Minibinder variants against a Flavobacteriaceae DUF3291 protein

The target is a DUF3291 domain-containing protein from Flavobacteriaceae, and the sequence here may be one domain of it. The site is mostly helical, with adjoining strands and loops, and a 65-residue minibinder meets it with its second and third helices and its C-terminal tail. All structures and outcomes are computed from modelled interfaces, not measured.

Target sequence: MHLAQLNIAEAIETMEHPMMSSFMENVDRINELAEKSPGFVWRLSNEEESNTPVFNSTIIAVNLSIWKDRESLFQFVYASNHVEILKRKSEWFKKTPKLHMVLWYIEEGHIPSIKEASERLLYLQEHGESPFAFSFKSSF

Starting binder: MTLKEYKKELEKLIAKMKAAKDENEKYDVYLDFVKKHQGLTKEQIRLLIRAFDEVFGPEANESVI

The two are predicted to dock like this:
């Protein structure tokens, strides 16, 4: 099994707005960092992300990725230079009221669609933590 | 580094972050620790996440980019 991760966030402004420039300066570096991290498998490209009509907004950032296990994802998120983005997230992204990140297991070689990922996020939002859809809070 | 030694380093990290004057300084202390302790085992990563949660709380984990 591999671990899938969807993360969505609403930017304060469009990605082209000057206040977002410091975030945009970091996007390529952070994506490259993820791709070089132990246990990285795949991520949705920026081009595929912008062509995804499900979210249909220039202010919604979507991150969809696949990792070998929880520890590989957690090491990237919490134990790498990605933490610089965590530190600064309120400069760029609105404080969301609830659950905008979901984790779930997939068979090796499967690439989830945005539709599949959105269904997992909705399930987590409606039903809470389960083996079908969970967050960093759970031990699944 | 042994797991016992790593746990002692995490205790020091937590203390330094809790003594920090603001959230920005807590992150700077955390980042310095991360840069100094690379190549962590799976168990060390789990312990690091618990230390992060103890200082920043579960809300920090729900908003990841």
């Amino acid at each position: 099994m591999h671990l899938a991760q969807l993360n969505i966030a609403e930017a304060i402004e469009t990605m082209e707005h000057p206040m977002m420039s410091s975030f945009m300066e970091n996007v390529d570096r952070i994506n490259e960092l993820a791709e070089k991290s132990p246990g990285f498998v795949w991520r949705l490209s920026n081009e595929e992300e912008s062509n995804t009509p499900v979210f249909n907004s220039t202010i919604i950032a979507v991150n969809l990725s696949i990792w070998k296990d929880r520890e590989s994802l957690f090491q990237f998120v919490y134990a790498s230079n990605h933490v610089e983005i965590l530190k600064r997230k309120s400069e760029w992204f609105k404080k969301t009221p609830k659950l905008h990140m979901v984790l779930w297991y997939i068979e090796e070689g499967h690439i989830p669609s945005i539709k599949e990922a959105s269904e997992r996020l909705l399930y987590l939002q409606e039903h809470g933590e389960s083996p079908f859809a969970f967050s960093f809070k759970s031990s699944f | 580094m042994t797991l016992k030694e790593y746990k002692k380093e995490l205790e020091k990290l937590i203390a330094k972050m809790k003594a920090a004057k603001d959230e920005n300084e807590k992150y700077d202390v955390y980042l310095d620790f991360v840069k100094k302790h690379q190549g962590l085992t799976k168990e060390q990563i789990r312990l690091l996440i618990r230390a992060f949660d103890e200082v920043f709380g579960p809300e920090a984990n729900e908003s990841v980019i």

Each design mutates the incumbent, the best binder so far. The first, N24D, replaces a second-helix asparagine resting against target Lys87. The predicted interface is about as good as the incumbent's. Asp24 touches the same lysine without forming a salt bridge, and the mutation is not kept.

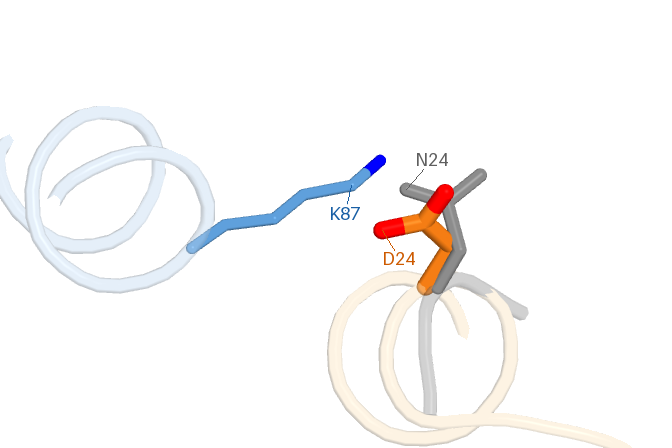
N24D beside target Lys87, with the old side chain gray, the new one orange and target residues blue. Dashes in these pictures mark polar contacts in a single prediction; only those that persist from model to model count as bonds in the text.

D28E and L31F alter the second helix, where Asp28 forms a salt bridge with target Lys87 and Leu31 lies against target Val83 and Glu84. Predicted binding is looser, and both are dropped. The variant cannot be placed reliably, so its contacts offer no explanation.

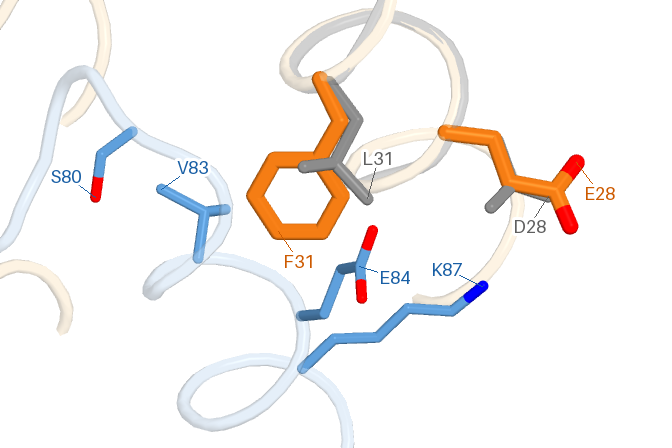
D28E and L31F laid onto the earlier pose, with target Val83, Glu84 and Lys87.

N24Q lengthens the amide side chain touching target Lys87. Recognition is expected to continue essentially unaltered. Gln24 keeps that contact, apparently gaining nothing from its reach, and Asn24 stays.

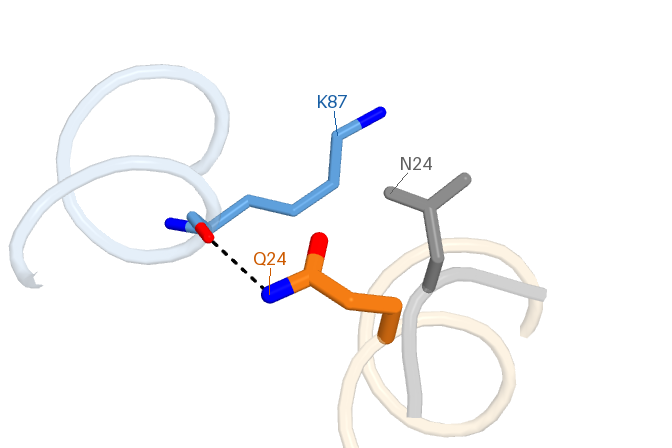
N24Q beside target Lys87.

E62N removes a charge from the tail, where the Glu62 backbone hydrogen-bonds to target His100. The modelled variant looks neither better nor worse, and is set aside. Asn62 only grazes target Thr96 and His100, and neighbouring backbone bonds disappear, suggesting that these tail contacts contribute little.

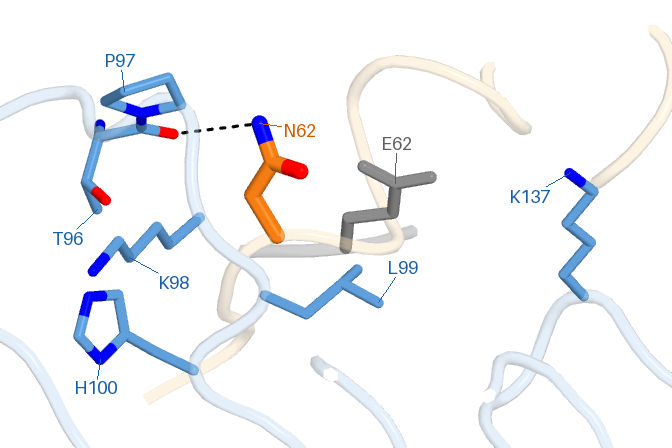
E62N with target Thr96, Lys98 and His100.

L31A, I45V and R46M span both contacting helices. Leu31 touches target Val83 and Glu84, Ile45 meets target Phe74 and Gln75, and Arg46 pairs with target Glu71. The predicted interaction is weakened, and the incumbent stands. No dependable pose emerges; smaller hydrophobic side chains and a lost charge are plausible causes, but cannot be separated.

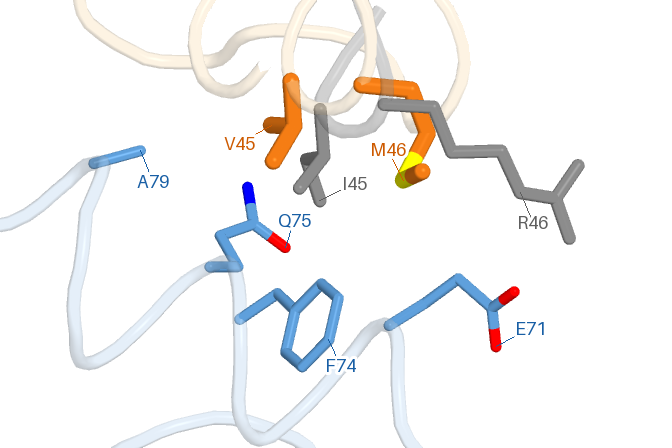
I45V and R46M with target Glu71, Phe74 and Gln75.

I49M changes a third-helix isoleucine lying against target Phe74 and Tyr78. The computed consequence is a large gain, making this the incumbent. Met49 touches target Phe74 and Phe136, while binder Lys35 gains a salt bridge to target Glu84. A flexible, unbranched side chain probably fits among these aromatic rings better than isoleucine does.

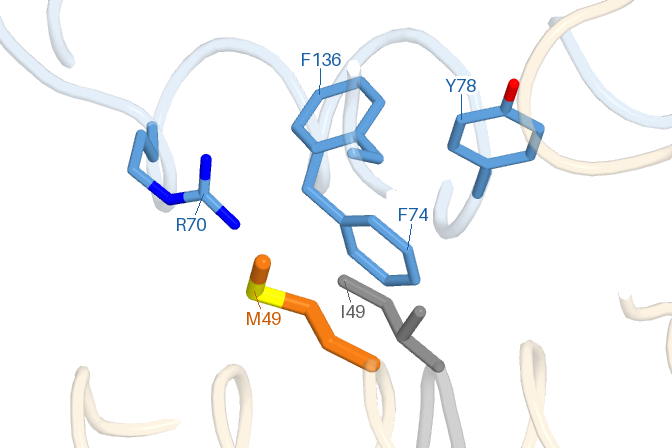
I49M with target Phe74, Tyr78 and Phe136.

N24W, Y27L and S63Y come together. Asn24 now just brushes target Lys87, Tyr27 lies on target Val83 and Lys87, and Ser63 in the tail skims target Asn7, Leu86 and His100. The predicted interface is far worse, and none is kept. Trp24 and Leu27 touch target Lys87, and Tyr63 reaches target Ala9, Lys89, Phe93 and His100. Losing the ring at position 27 may matter, as may the added bulk elsewhere.

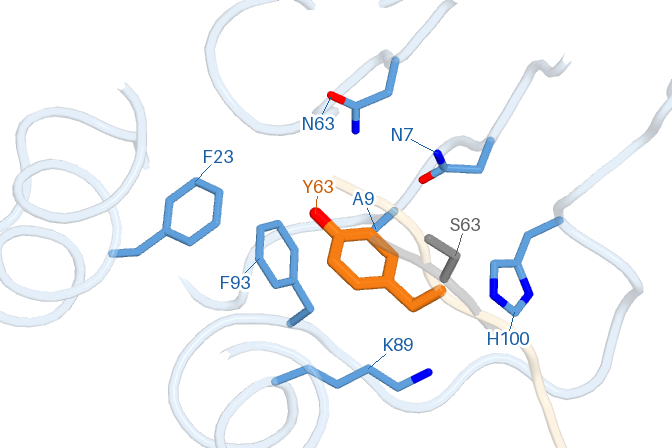
S63Y with target Ala9, Lys89, Phe93 and His100.

R46Y replaces the third-helix arginine that forms a salt bridge with target Glu71. Binding is predicted to be tighter, and Tyr46 joins Met49 in the incumbent. The tyrosine hydrogen-bonds to target Arg70 and Glu71 and leans on target Phe74. It likely suits this spot by serving polar and aromatic neighbours at once.

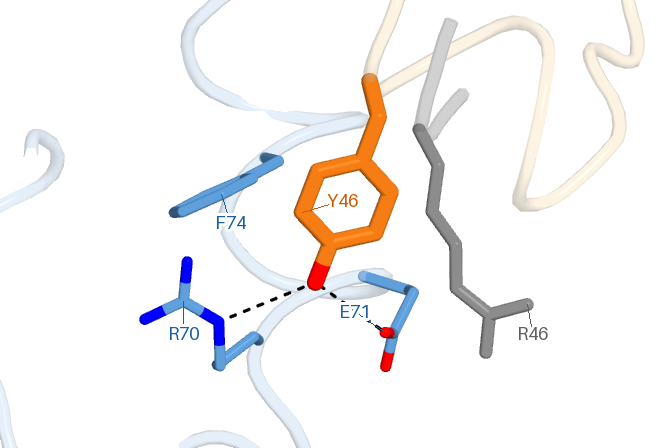
R46Y with target Arg70, Glu71 and Phe74.

Y46V, M49W and E62F replace that tyrosine, the methionine now against target Phe74 and Tyr78, and a glutamate now bonded to target Thr96. Recognition is expected to stay about level, so the incumbent remains. Val46 hardly reaches target Glu71, but Trp49 spreads over target Phe74, Tyr78, Phe136 and Lys137, and Phe62 meets target Lys89 and His100. The new packing may offset the loss of Tyr46.

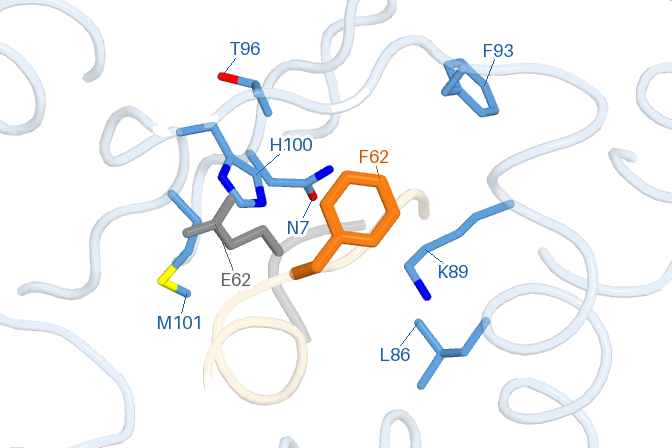
E62F with target Lys89, Thr96 and His100.

The next design combines L40P, I45L and E62V. Leu40, in the loop before the third helix, makes a backbone hydrogen bond to target Gln75; Ile45 touches target Phe74 and Gln75; and Glu62 bonds to target Thr96. The modelled variant looks like a better binder, and all three carry forward. Pro40 keeps the bond and settles against target Gln75 and Ala79, Leu45 adds target Glu71, and Val62 meets target Val77, Tyr78 and Phe136. Broader nonpolar contact and a stiffer loop could each help.

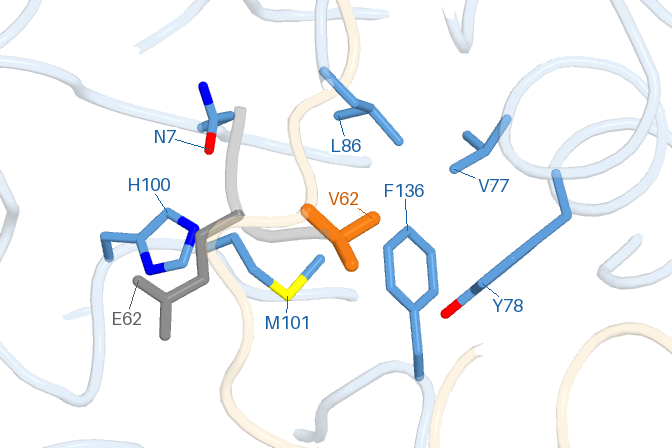
E62V with target Val77, Tyr78 and Phe136.

K35R and N61A change a second-helix lysine now only grazing target Asn81 and a tail asparagine against target Lys89. The predicted interaction is strengthened, and both enter the incumbent. Arg35 hydrogen-bonds to target Asn81 and forms a salt bridge with target Glu84, Ala61 tucks against target Tyr78 and Phe136, and binder Asp53 gains a bond to that tyrosine. Arginine's broad polar head and alanine's small size both seem suitable, though neither is tested alone.

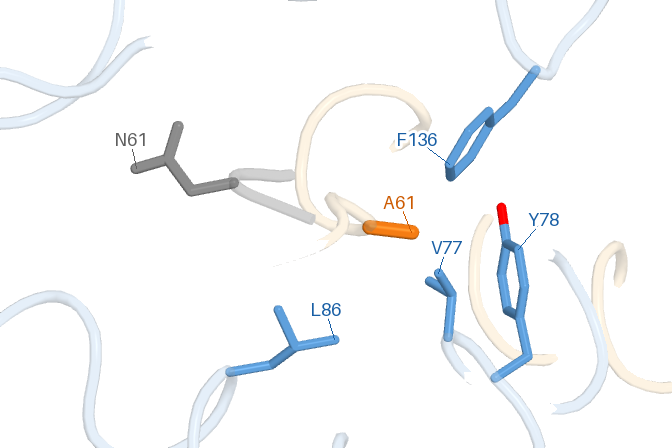
N61A with target Tyr78 and Phe136, the old binder laid onto the new pose.

I65S changes the binder's last residue, which contacts target Ile30, Asn31, Ala34, Arg43 and Phe76 and bonds through its backbone to target Gln5 and Ser65. It makes little computed difference and is not kept. The new serine retains the backbone bonds and the Phe76 contact, and its hydrogen bond to target Asn31 may compensate for lost packing.

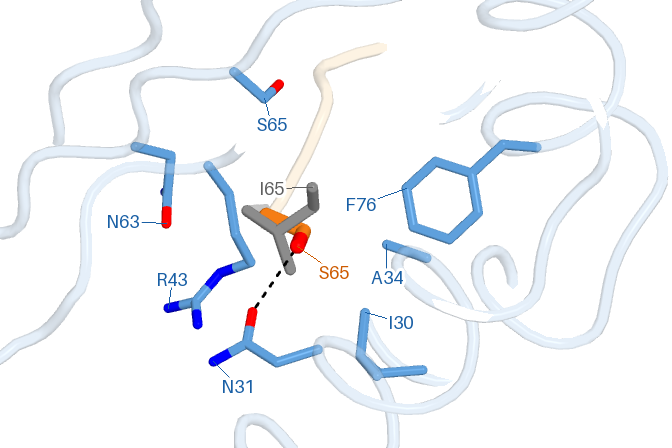
I65S with target Asn31, Ser65 and Phe76.

I65N puts an amide in place of the same isoleucine. The predicted interface is about equal, and Ile65 stays. Asn65 touches target Ala34 and Phe76 but lacks the backbone bonds, suggesting that the terminal contacts matter little.

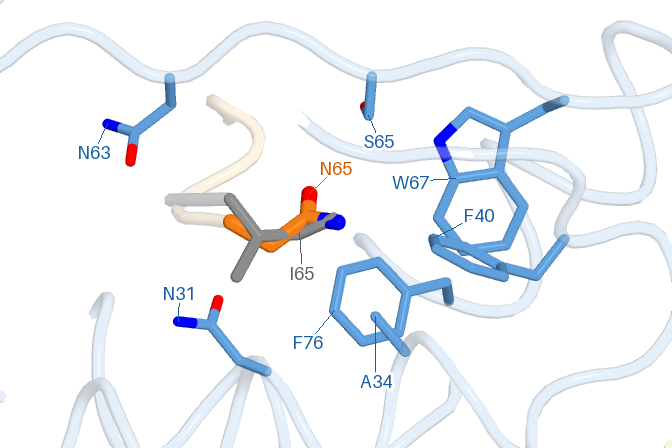
I65N with target Ala34 and Phe76.

K8Q and N24P alter a first-helix lysine with no lasting target contact and the asparagine against target Lys87. Predicted binding is on par with the incumbent, which stands. Gln8 makes no steady contact either, and Pro24 only brushes the target lysine, so both positions appear peripheral.

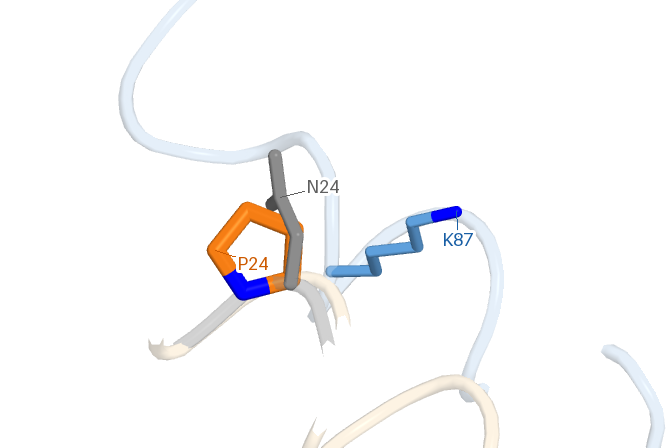
N24P beside target Lys87.

V64I enlarges a tail valine touching target His82 and Ile85. Recognition is expected to be much the same, and Val64 stays. Ile64 also reaches target Phe23 and Leu86, but binder Ile65 loses its backbone bonds, so the tail may simply exchange one comparable fit for another.

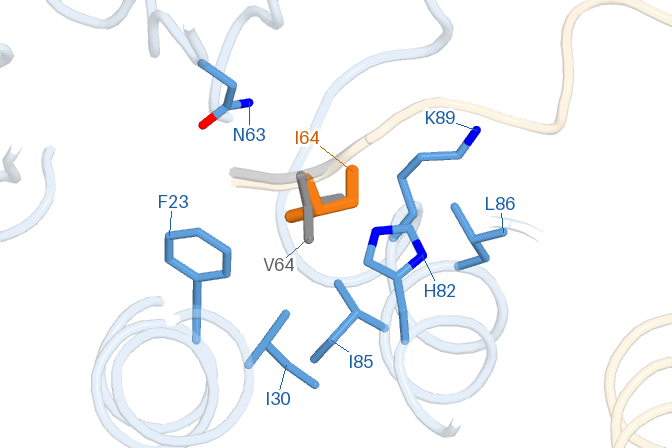
V64I with target Phe23, His82, Ile85 and Leu86.

L31Y and L45V replace the leucine on target Val83 and Glu84 and the leucine on target Glu71, Phe74 and Gln75. The modelled variant looks like a worse binder and is dropped. Tyr31 hydrogen-bonds to target Asn81 and Glu84, while binder Arg35 loses its bond to that asparagine and binder Tyr27 and Val34 lose some packing. Val45 no longer reaches target Glu71. The tyrosine may crowd its neighbours, the valine may be too short, or both.

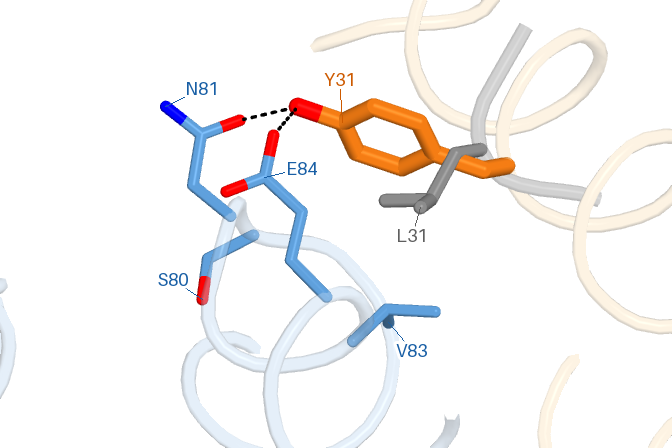
L31Y with target Asn81, Val83 and Glu84.

E59F replaces a tail glutamate that skims target Lys89, Lys98 and His100. The predicted interaction is preserved without clear gain, and the mutation is not kept. Phe59 rests on target Leu99 while other tail bonds change partners, apparently an even trade.

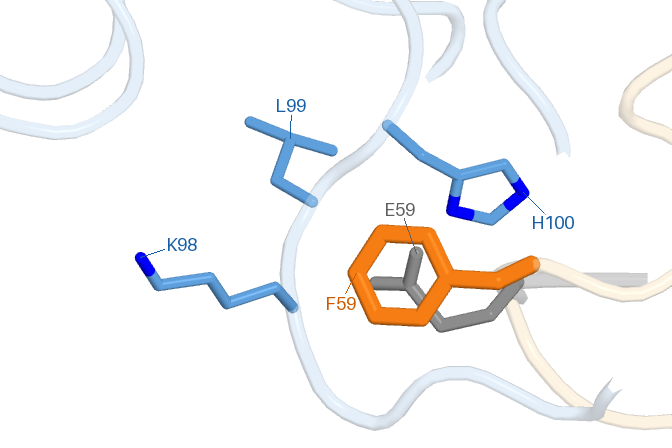
E59F with target Lys98, Leu99 and His100.

The best design overall carries K35R, L40P, I45L, R46Y, I49M, N61A and E62V, and is predicted to bind far better than the start.

Final binder: MTLKEYKKELEKLIAKMKAAKDENEKYDVYLDFVRKHQGPTKEQLYLLMRAFDEVFGPEAAVSVI

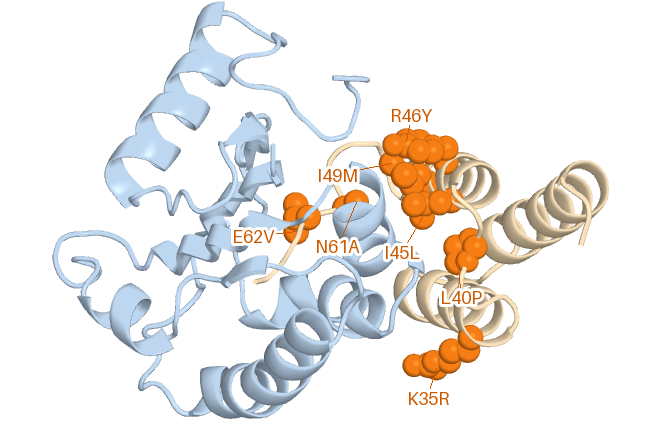
The final complex, with the target pale blue, the binder pale orange and side chains that differ from the start as orange spheres.

The predictions favor a binder that covers the target's aromatic patch of Phe74, Tyr78 and Phe136. The clearest preferences, each isolated by a single mutation, are a flexible methionine at binder position 49 and a tyrosine at 46 that both packs and bonds to target Arg70 and Glu71. Nonpolar Pro40, Leu45, Ala61 and Val62 are favored as parts of combinations, as is Arg35 opposite target Asn81 and Glu84.

On the binder's second helix, the predictions favor keeping aromatic Tyr27, acidic Asp28 and medium-sized Leu31 against target Val83, Glu84 and Lys87. Replacing these, or shortening position 45 to valine, is best avoided, although that evidence comes entirely from combined mutations. Binder positions 24, 59, 64 and 65 tolerate some change, and extra tail contacts do not by themselves mean tighter predicted binding.